# A nanobody against a DUF2087 domain protein

A proline in a loop of the target sits in the middle of this binding site, between an aspartate and a threonine. The target is a DUF2087 domain-containing protein from Mycoplasmatota, possibly one domain of a longer chain. All structures and effects on binding described here come from computational prediction, and none is measured.

Target sequence: MKFDISDDDFNAFLETYVLSRTPLKFKEVPAKEKRKYMMLCMIIHHIDPTKIYHEFELNDILKPMVDDYVMIRRYLVDYGFLNREIDGSKYWVDCDLTEYSKFNKA

Starting nanobody: QVQLQESGGGLVQPGGSLRLSCTASESISSFYVIGWYRQISGKERELVARILFYMNRTDYSDSVKGRFTITRDNTKNTVYLQMNSLKRGDTAVYYCNAFRIRRGERQEIWGQGTQVTVSS

Co-folded model of the target and the binder:
């Protein structure tokens, strides 16, 4: 993981930024990088790791979660959760999900 | 190398039941998705049922919903497919499949397949 995230850090993030977990929905994209990173760690668990996505398919997953879904799609790539083709036509999960399991718990 | 060992296939009459087992050579919690595919003679391999561990979701094909149930037992490193109300159209080779990403490589592992034959 990019940051050392305690349970207290994650619980504070959940109270501040998460509107719902089922369905997953966020108030806004956090400005601080550590909080933004926790948001990405939650979102990755909602992306089918076996599938190769066109950009529109990925947008349809992200759009209900947060208003600025284009920014989140970029961050998922920039932080190494997703990889993509150079032309941006295809996206896929490219991280070890076992590292992020604590962000998938209720 | 991780291996998947399948068992439980066989011959059964229409309306009967079988339970398939898929045992992994290491912890199944290391995989993101484990499931069952089948190949009906003369057709392409198709999804039957899968568990997406990190999405807390189970997927079934429409043709098996309500008749088949996929479950897991982490202590035995085993995924089960309970097949009830079997029909002649369920006759196929059933394959266990597991997926994960390890060291930046997408890893898909198949079992050897087990024959299920539904015949009177």
């Amino acid at each position: 993981m990019k940051f050392d995230i305690s349970d207290d850090d994650f619980n504070a993030f959940l109270e501040t930024y998460v509107l719902s977990r089922t369905p997953l929905k966020f108030k806004e994209v956090p400005a601080k990088e550590k909080r933004k990173y926790m948001m990405l760690c939650m979102i990755i668990h909602h992306i089918d790791p076996t599938k190769i996505y066109h950009e529109f398919e990925l947008n349809d997953i992200l759009k209900p979660m947060v208003d600025d879904y284009v920014m989140i799609r970029r961050y998922l790539v920039d932080y190494g959760f997703l990889n993509r083709e150079i032309d941006g036509s295809k996206y896929w999960v490219d991280c070890d999900l076992t590292e992020y399991s604590k962000f998938n718990k209720a | 190398q991780v291996q998947l060992q399948e068992s439980g296939g066989g011959l059964v009459q229409p309306g009967g039941s079988l339970r398939l087992s898929c045992t992994a050579s290491e912890s199944i919690s290391s995989f993101y998705v484990i499931g069952w595919y089948r190949q009906i003679s003369g057709k392409e391999r198709e999804l039957v049922a899968r568990i997406l561990f990190y999405m807390n979701r189970t997927d079934y094909s429409d043709s098996v919903k309500g008749r088949f149930t996929i479950t897991r037992d982490n202590t035995k490193n085993t995924v089960y497919l309970q097949m009830n109300s079997l029909k002649r159209g369920d006759t196929a080779v059933y394959y266990c499949n597991a997926f994960r990403i390890r060291r930046g490589e997408r890893q898909e592992i198949w079992g050897q397949g087990t024959q299920v034959t539904v015949s009177s």

Residues are numbered sequentially along each chain, without an antibody numbering scheme. The proline is the target's P49. Each mutant is built on and compared with the baseline, the best design up to that point.

## The proline loop and the neighbouring strand

What do M55F and R57K do together in CDR2? The binder's M55 lies against target H46, I47 and D48, while its R57 only grazes D48. The pair is predicted to impair binding severely, and the model finds no reliable placement. A rigid ring may fit poorly where methionine can bend, but neither substitution is tested alone.

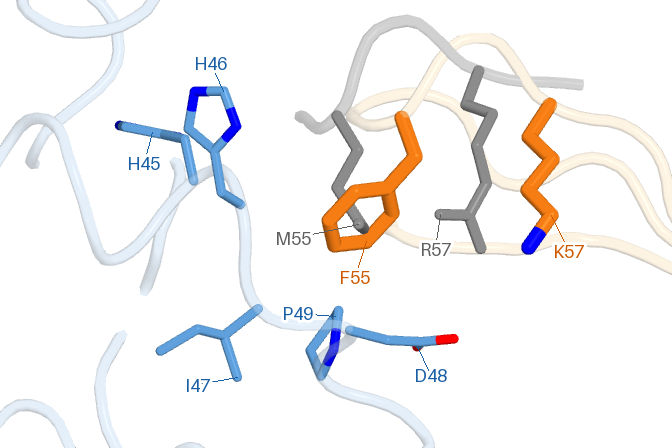
M55F and R57K near target H46, I47 and D48, with old side chains gray, new ones orange and target residues blue. Each close-up shows one of several predicted models, with close polar atoms joined by dashes; the text counts only contacts that most of the models share.

How does R106E fare in CDR3? The binder's R106 hydrogen-bonds to the backbone of target P49 and V93 and rests against W92. The modelled interaction gets much weaker, with no dependable pose. Glutamate cannot donate hydrogen bonds to backbone carbonyls, which probably matters here.

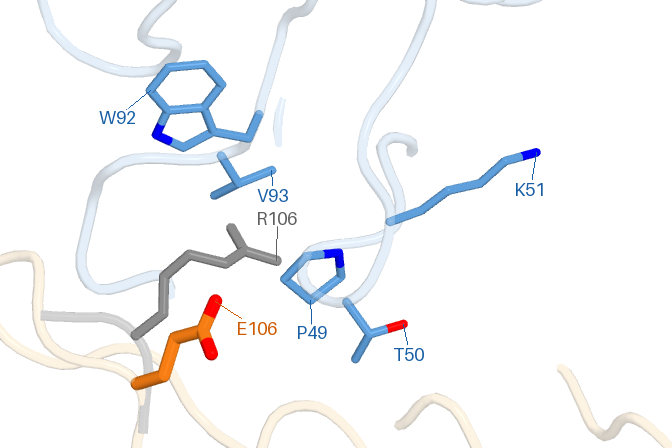
R106E beside target P49, W92 and V93.

What happens with I101F, also in CDR3? The binder's I101 touches V93 on the target's strand. This mutant is a far poorer predicted binder and has no clear placement. Both side chains are hydrophobic, so size or shape is the likely problem.

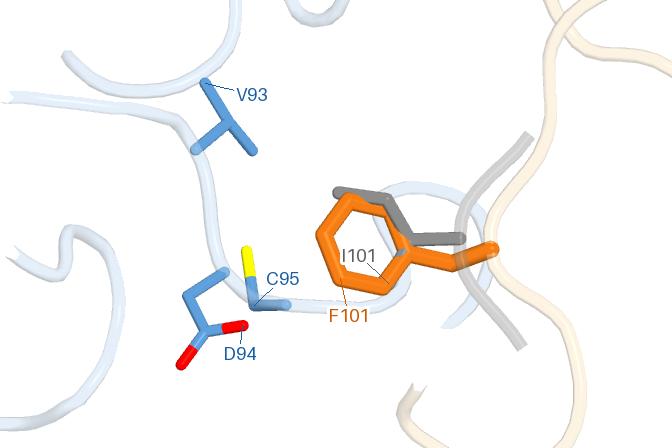
I101F beside target V93, D94 and C95.

What about R106T? It puts a small polar residue in place of the arginine linking target P49, W92 and V93. The substitution is predicted to be very harmful, leaving the pose uncertain. Threonine can donate a hydrogen bond but is probably too short to span these partners.

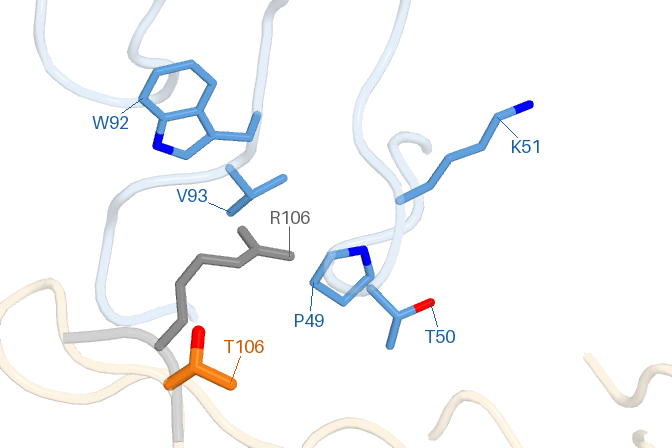
R106T near target P49, W92 and V93.

What follows from M55G? It removes the binder side chain that covers target H46, I47 and D48. The modelled interaction gets weaker, and no convincing complex emerges. Lost hydrophobic contact or a looser CDR2 could be responsible.

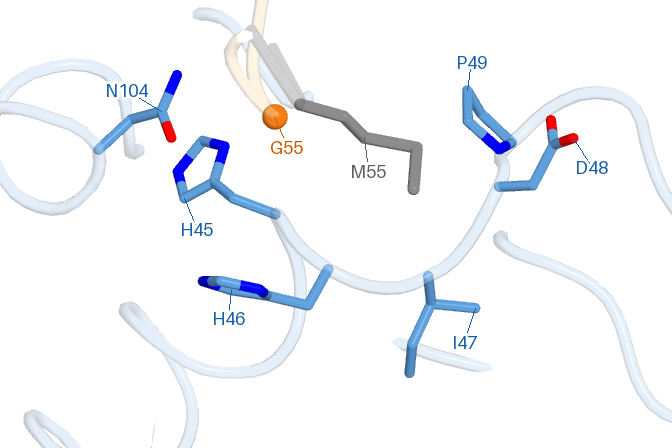
M55G near target H46, I47 and D48.

How do V33I and R50P combine? The binder's V33, in CDR1, touches target P49 and T50, and its R50, in CDR2, forms a salt bridge with target D48 and a hydrogen bond to T50. The pair is predicted to impair binding greatly, with no settled pose. Proline can make neither polar interaction, although the larger isoleucine may also contribute.

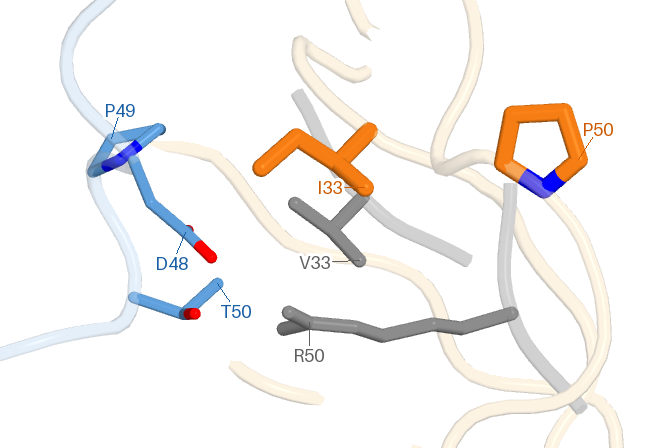
V33I and R50P beside target D48, P49 and T50.

What does R106L do? It swaps the arginine that meets target W92 and the backbone of P49 and V93 for a hydrocarbon side chain. The result is a much poorer predicted binder that the model cannot place reliably. Leucine could in principle lie against tryptophan, so greasy contact alone seems insufficient.

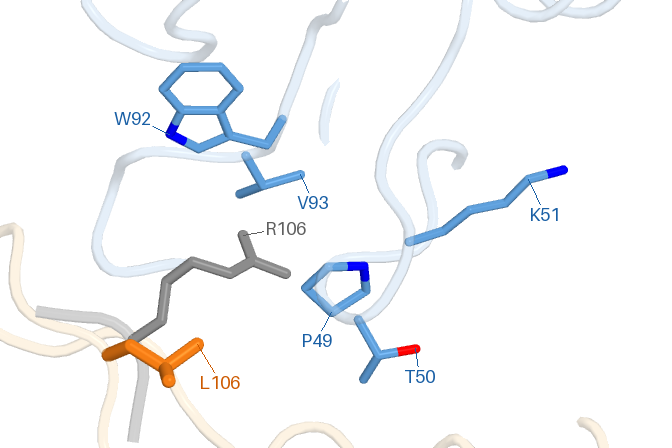
R106L facing target P49, W92 and V93.

And L52K with R106V? The binder's L52, in CDR2, only brushes target D48, whereas R106 holds the backbone of P49 and V93. The modelled interaction weakens sharply and the pose is unresolved. This fits the other replacements of R106, leaving the lysine's own effect unknown.

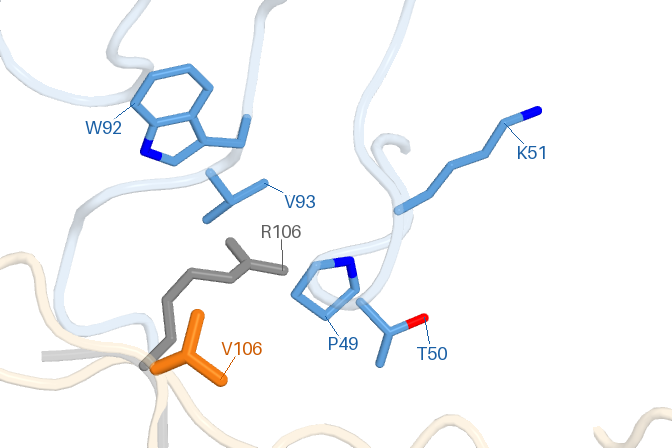
R106V, from the L52K and R106V mutant, near target P49, W92 and V93.

## The surface around the target's L97

What comes of Y32R with I101R? The binder's Y32, in CDR1, contacts target P49, D96 and L97 and hydrogen-bonds to the backbone of C95 and L97, while I101 touches V93. Together they are predicted to be very harmful, and no trustworthy pose remains. Long, charged side chains may suit these partly hydrophobic contacts badly, though their effects cannot be separated.

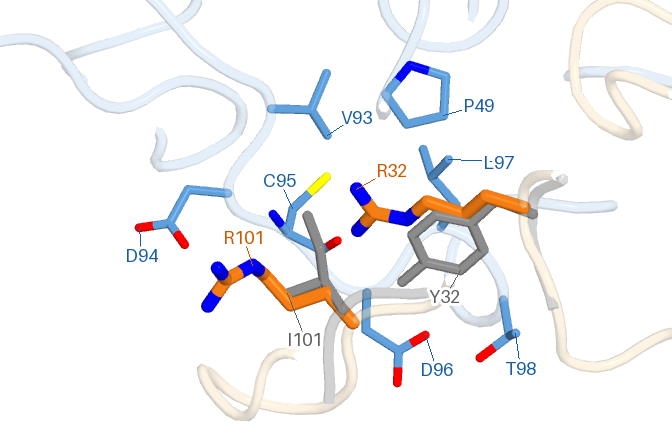
Y32R and I101R near target P49, V93, C95, D96 and L97.

How does CDR2 respond to L52V and Y54W? The binder's L52 skims target D48, and Y54 lies against L97 and T98, with a backbone hydrogen bond to N104. Predicted binding falls steeply, without a clear pose. Tryptophan may be too bulky, or valine may alter the loop's support.

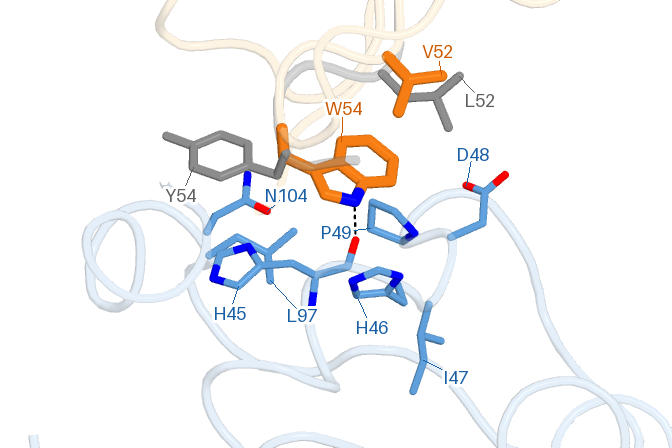
L52V and Y54W near target D48, L97 and N104.

What is the effect of Y54E with F99D? The binder's Y54 meets target L97, T98 and N104, and F99, in CDR3, covers P49 and T50. This is a far poorer predicted binder, with no dependable placement. Trading aromatic rings for acids plausibly costs packing and brings negative charge near target D48.

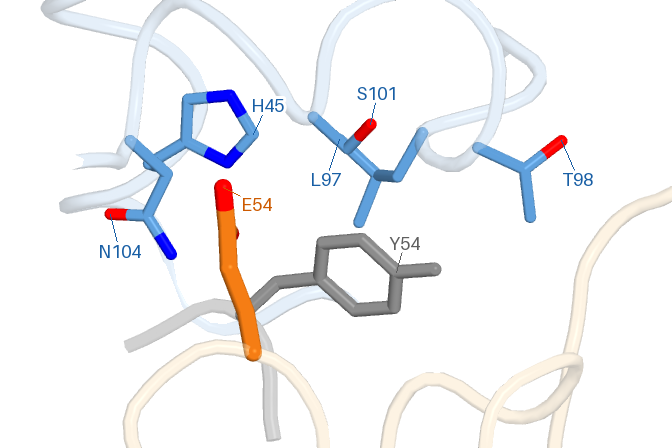
Y54E, from the Y54E and F99D mutant, near target L97, T98 and N104.

How do Y32D and R103S work out? The binder's Y32 touches target P49, D96 and L97 and bonds to the backbone of C95 and L97, while R103, in CDR3, has no lasting contact. The pair is predicted to improve binding and becomes the baseline. D32 keeps only the L97 contact and S103 has no steady partner, but the binder's R102 gains a salt bridge with target D96. The substitutions may let CDR3 settle differently, though neither can be credited alone.

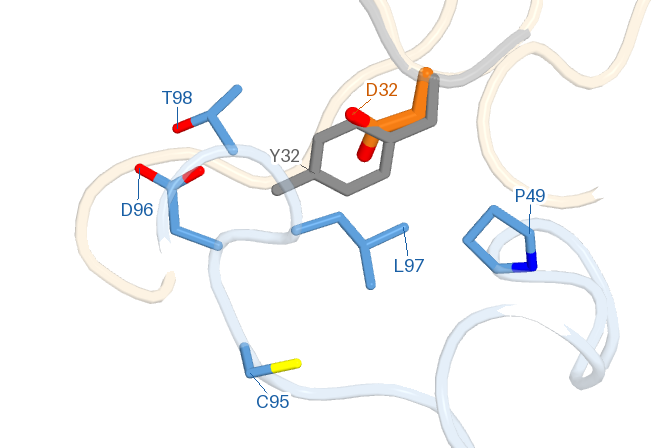
Y32D near target P49, C95, D96 and L97.

What do Y54R and I101N do to this baseline? The binder's Y54 now touches target H45 as well as L97, T98 and N104, and I101 still meets V93. The modelled interaction gets much weaker, and the model cannot settle on a pose. Both substitutions put polar groups against hydrophobic partners, a possible cause.

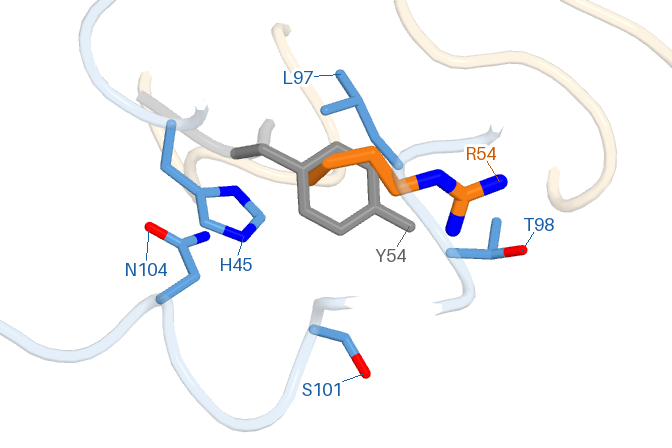
Y54R, from the Y54R and I101N mutant, near target H45, L97 and T98.

## The proline loop and the adjoining helix

What happens with V33Q and F99W? Both original binder residues lie against target P49 and T50. The combination is predicted to impair binding heavily, leaving no credible placement. Enlarging both may overcrowd the loop.

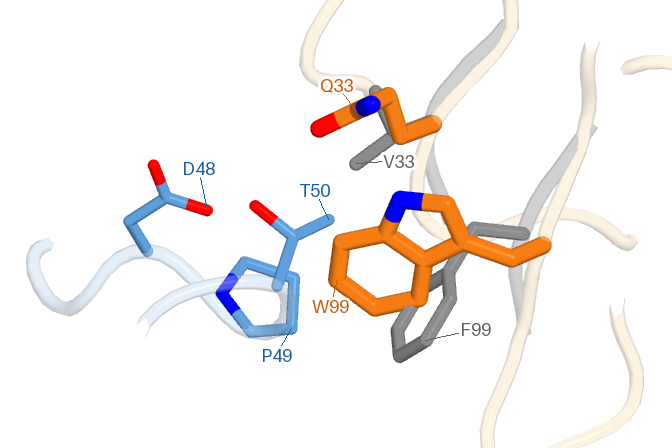
V33Q and F99W beside target D48, P49 and T50.

How does M55I fare? The binder's methionine lies along target H46, I47 and D48. This mutant is a better predicted binder and is carried forward. I55 touches target H45 and N104 instead. The binder's Y54 gains P49 but loses T98 and its hydrogen bond to N104, and V33 leaves P49. A compact, branched side chain apparently seats CDR2 better against the H45 helix.

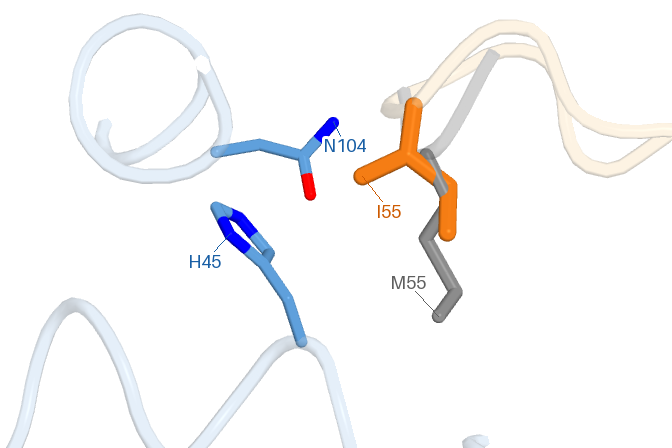
M55I beside target H45 and N104.

What does Y54N do on its own? The binder's tyrosine now contacts target H45, P49 and L97, and its backbone bonds to target S101. The substitution is predicted to be very harmful. N54 makes a backbone hydrogen bond to target N104, but the ring's contacts vanish, as do those of binder D32 with L97 and binder R106 with W92. The ring probably helps position the wider interface.

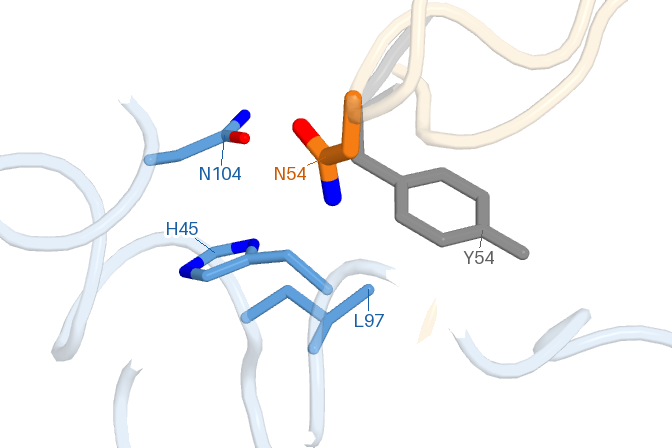
Y54N near target H45, L97 and N104.

## The rim and its neighbours in CDR2 and CDR3

What about R57K with Q107L? The binder's R57 just grazes target H45, and Q107, in CDR3, has no steady contact. The modelled interaction gets stronger, so both join the baseline. Neither new residue holds the target, but the salt bridge from binder R102 to target D96 shows up again, while binder D32 loses L97. Direct contacts at the substituted positions do not explain the gain. R57K's presence here hints that M55F caused the earlier loss, although the background differs.

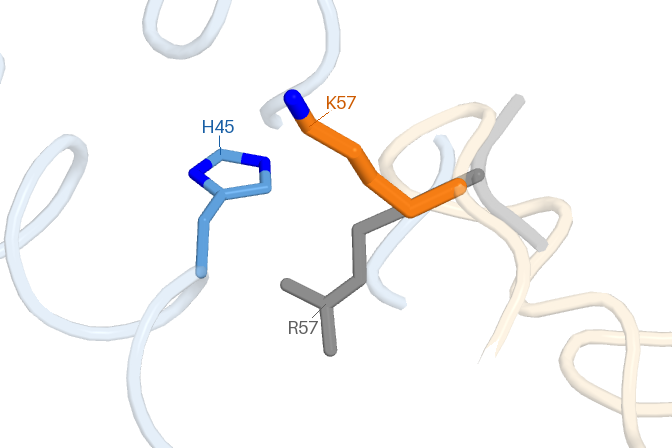
R57K near target H45.

How do Y54G and S103W combine? The binder's Y54 spans target H45, P49 and L97, and S103 only brushes D96. The mutant is a much poorer predicted binder, with an uncertain pose. Losing the ring fits the Y54N result, though tryptophan might also crowd the rim.

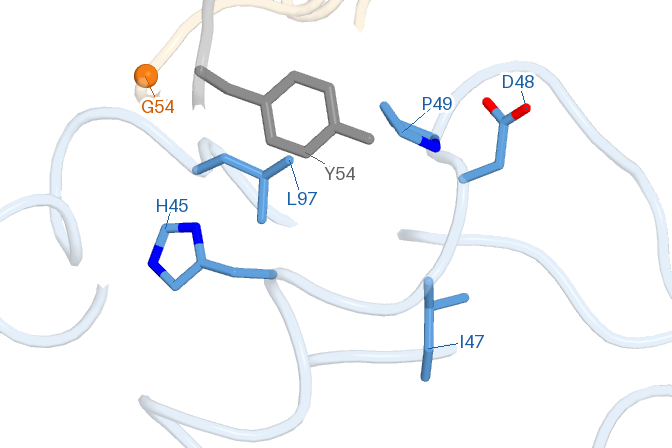
Y54G, from the Y54G and S103W mutant, near target H45, P49 and L97.

What follows from V33E with I101A? The binder's V33 touches target T50, and I101 rests against V93 and C95. Predicted binding is greatly impaired, and no reliable complex forms in the model. Glutamate may be repelled by target D48, and alanine may leave a gap at the strand.

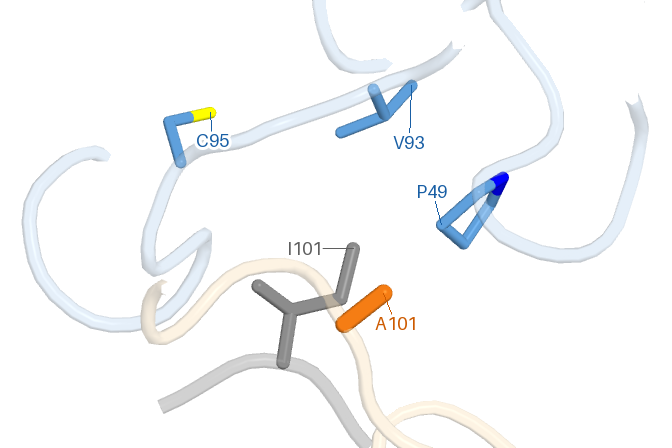
I101A, from the V33E and I101A mutant, near target V93 and C95.

## What the target wants

The best design carries Y32D, M55I, R57K, R103S and Q107L. It is a far better predicted binder than the start, and its interface is modelled with confidence.

Its sequence: QVQLQESGGGLVQPGGSLRLSCTASESISSFDVIGWYRQISGKERELVARILFYINKTDYSDSVKGRFTITRDNTKNTVYLQMNSLKRGDTAVYYCNAFRIRSGERLEIWGQGTQVTVSS

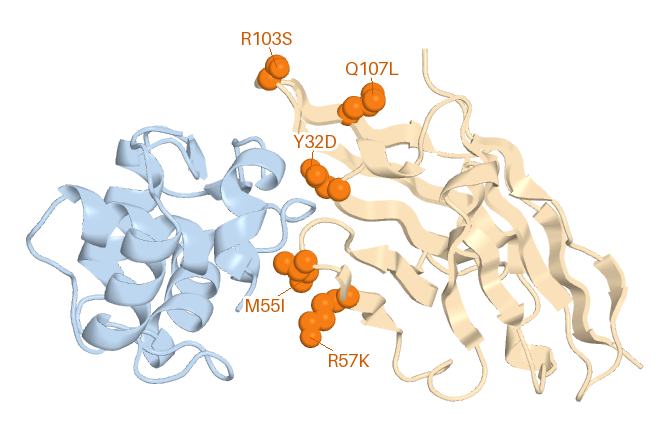
The final complex, with the target pale blue, the binder pale orange and side chains that differ from the start as orange spheres.

The predictions favor arginine at binder position 106, reaching the backbone of target P49 and V93, and tyrosine at 54, lying across H45, P49 and L97. They favor medium, branched hydrophobic residues beside these: I55 against target H45, and I101 against V93 and C95.

Around the proline loop, the favored design keeps binder F99 on target P49 and T50, V33 on T50, and R50 paired with D48 and T50. These are only changed in pairs, so their individual importance is less certain. Binder R102, never substituted, adds a salt bridge with target D96 and touches T98. Position 32 does not need its tyrosine, at least alongside R103S.

The predictions argue against shortening R106, removing the ring at 54, putting glycine at 55 or enlarging I101 to phenylalanine. Less directly, they discourage extra bulk or acidic side chains at binder positions 33 and 99, where the nanobody meets the proline loop.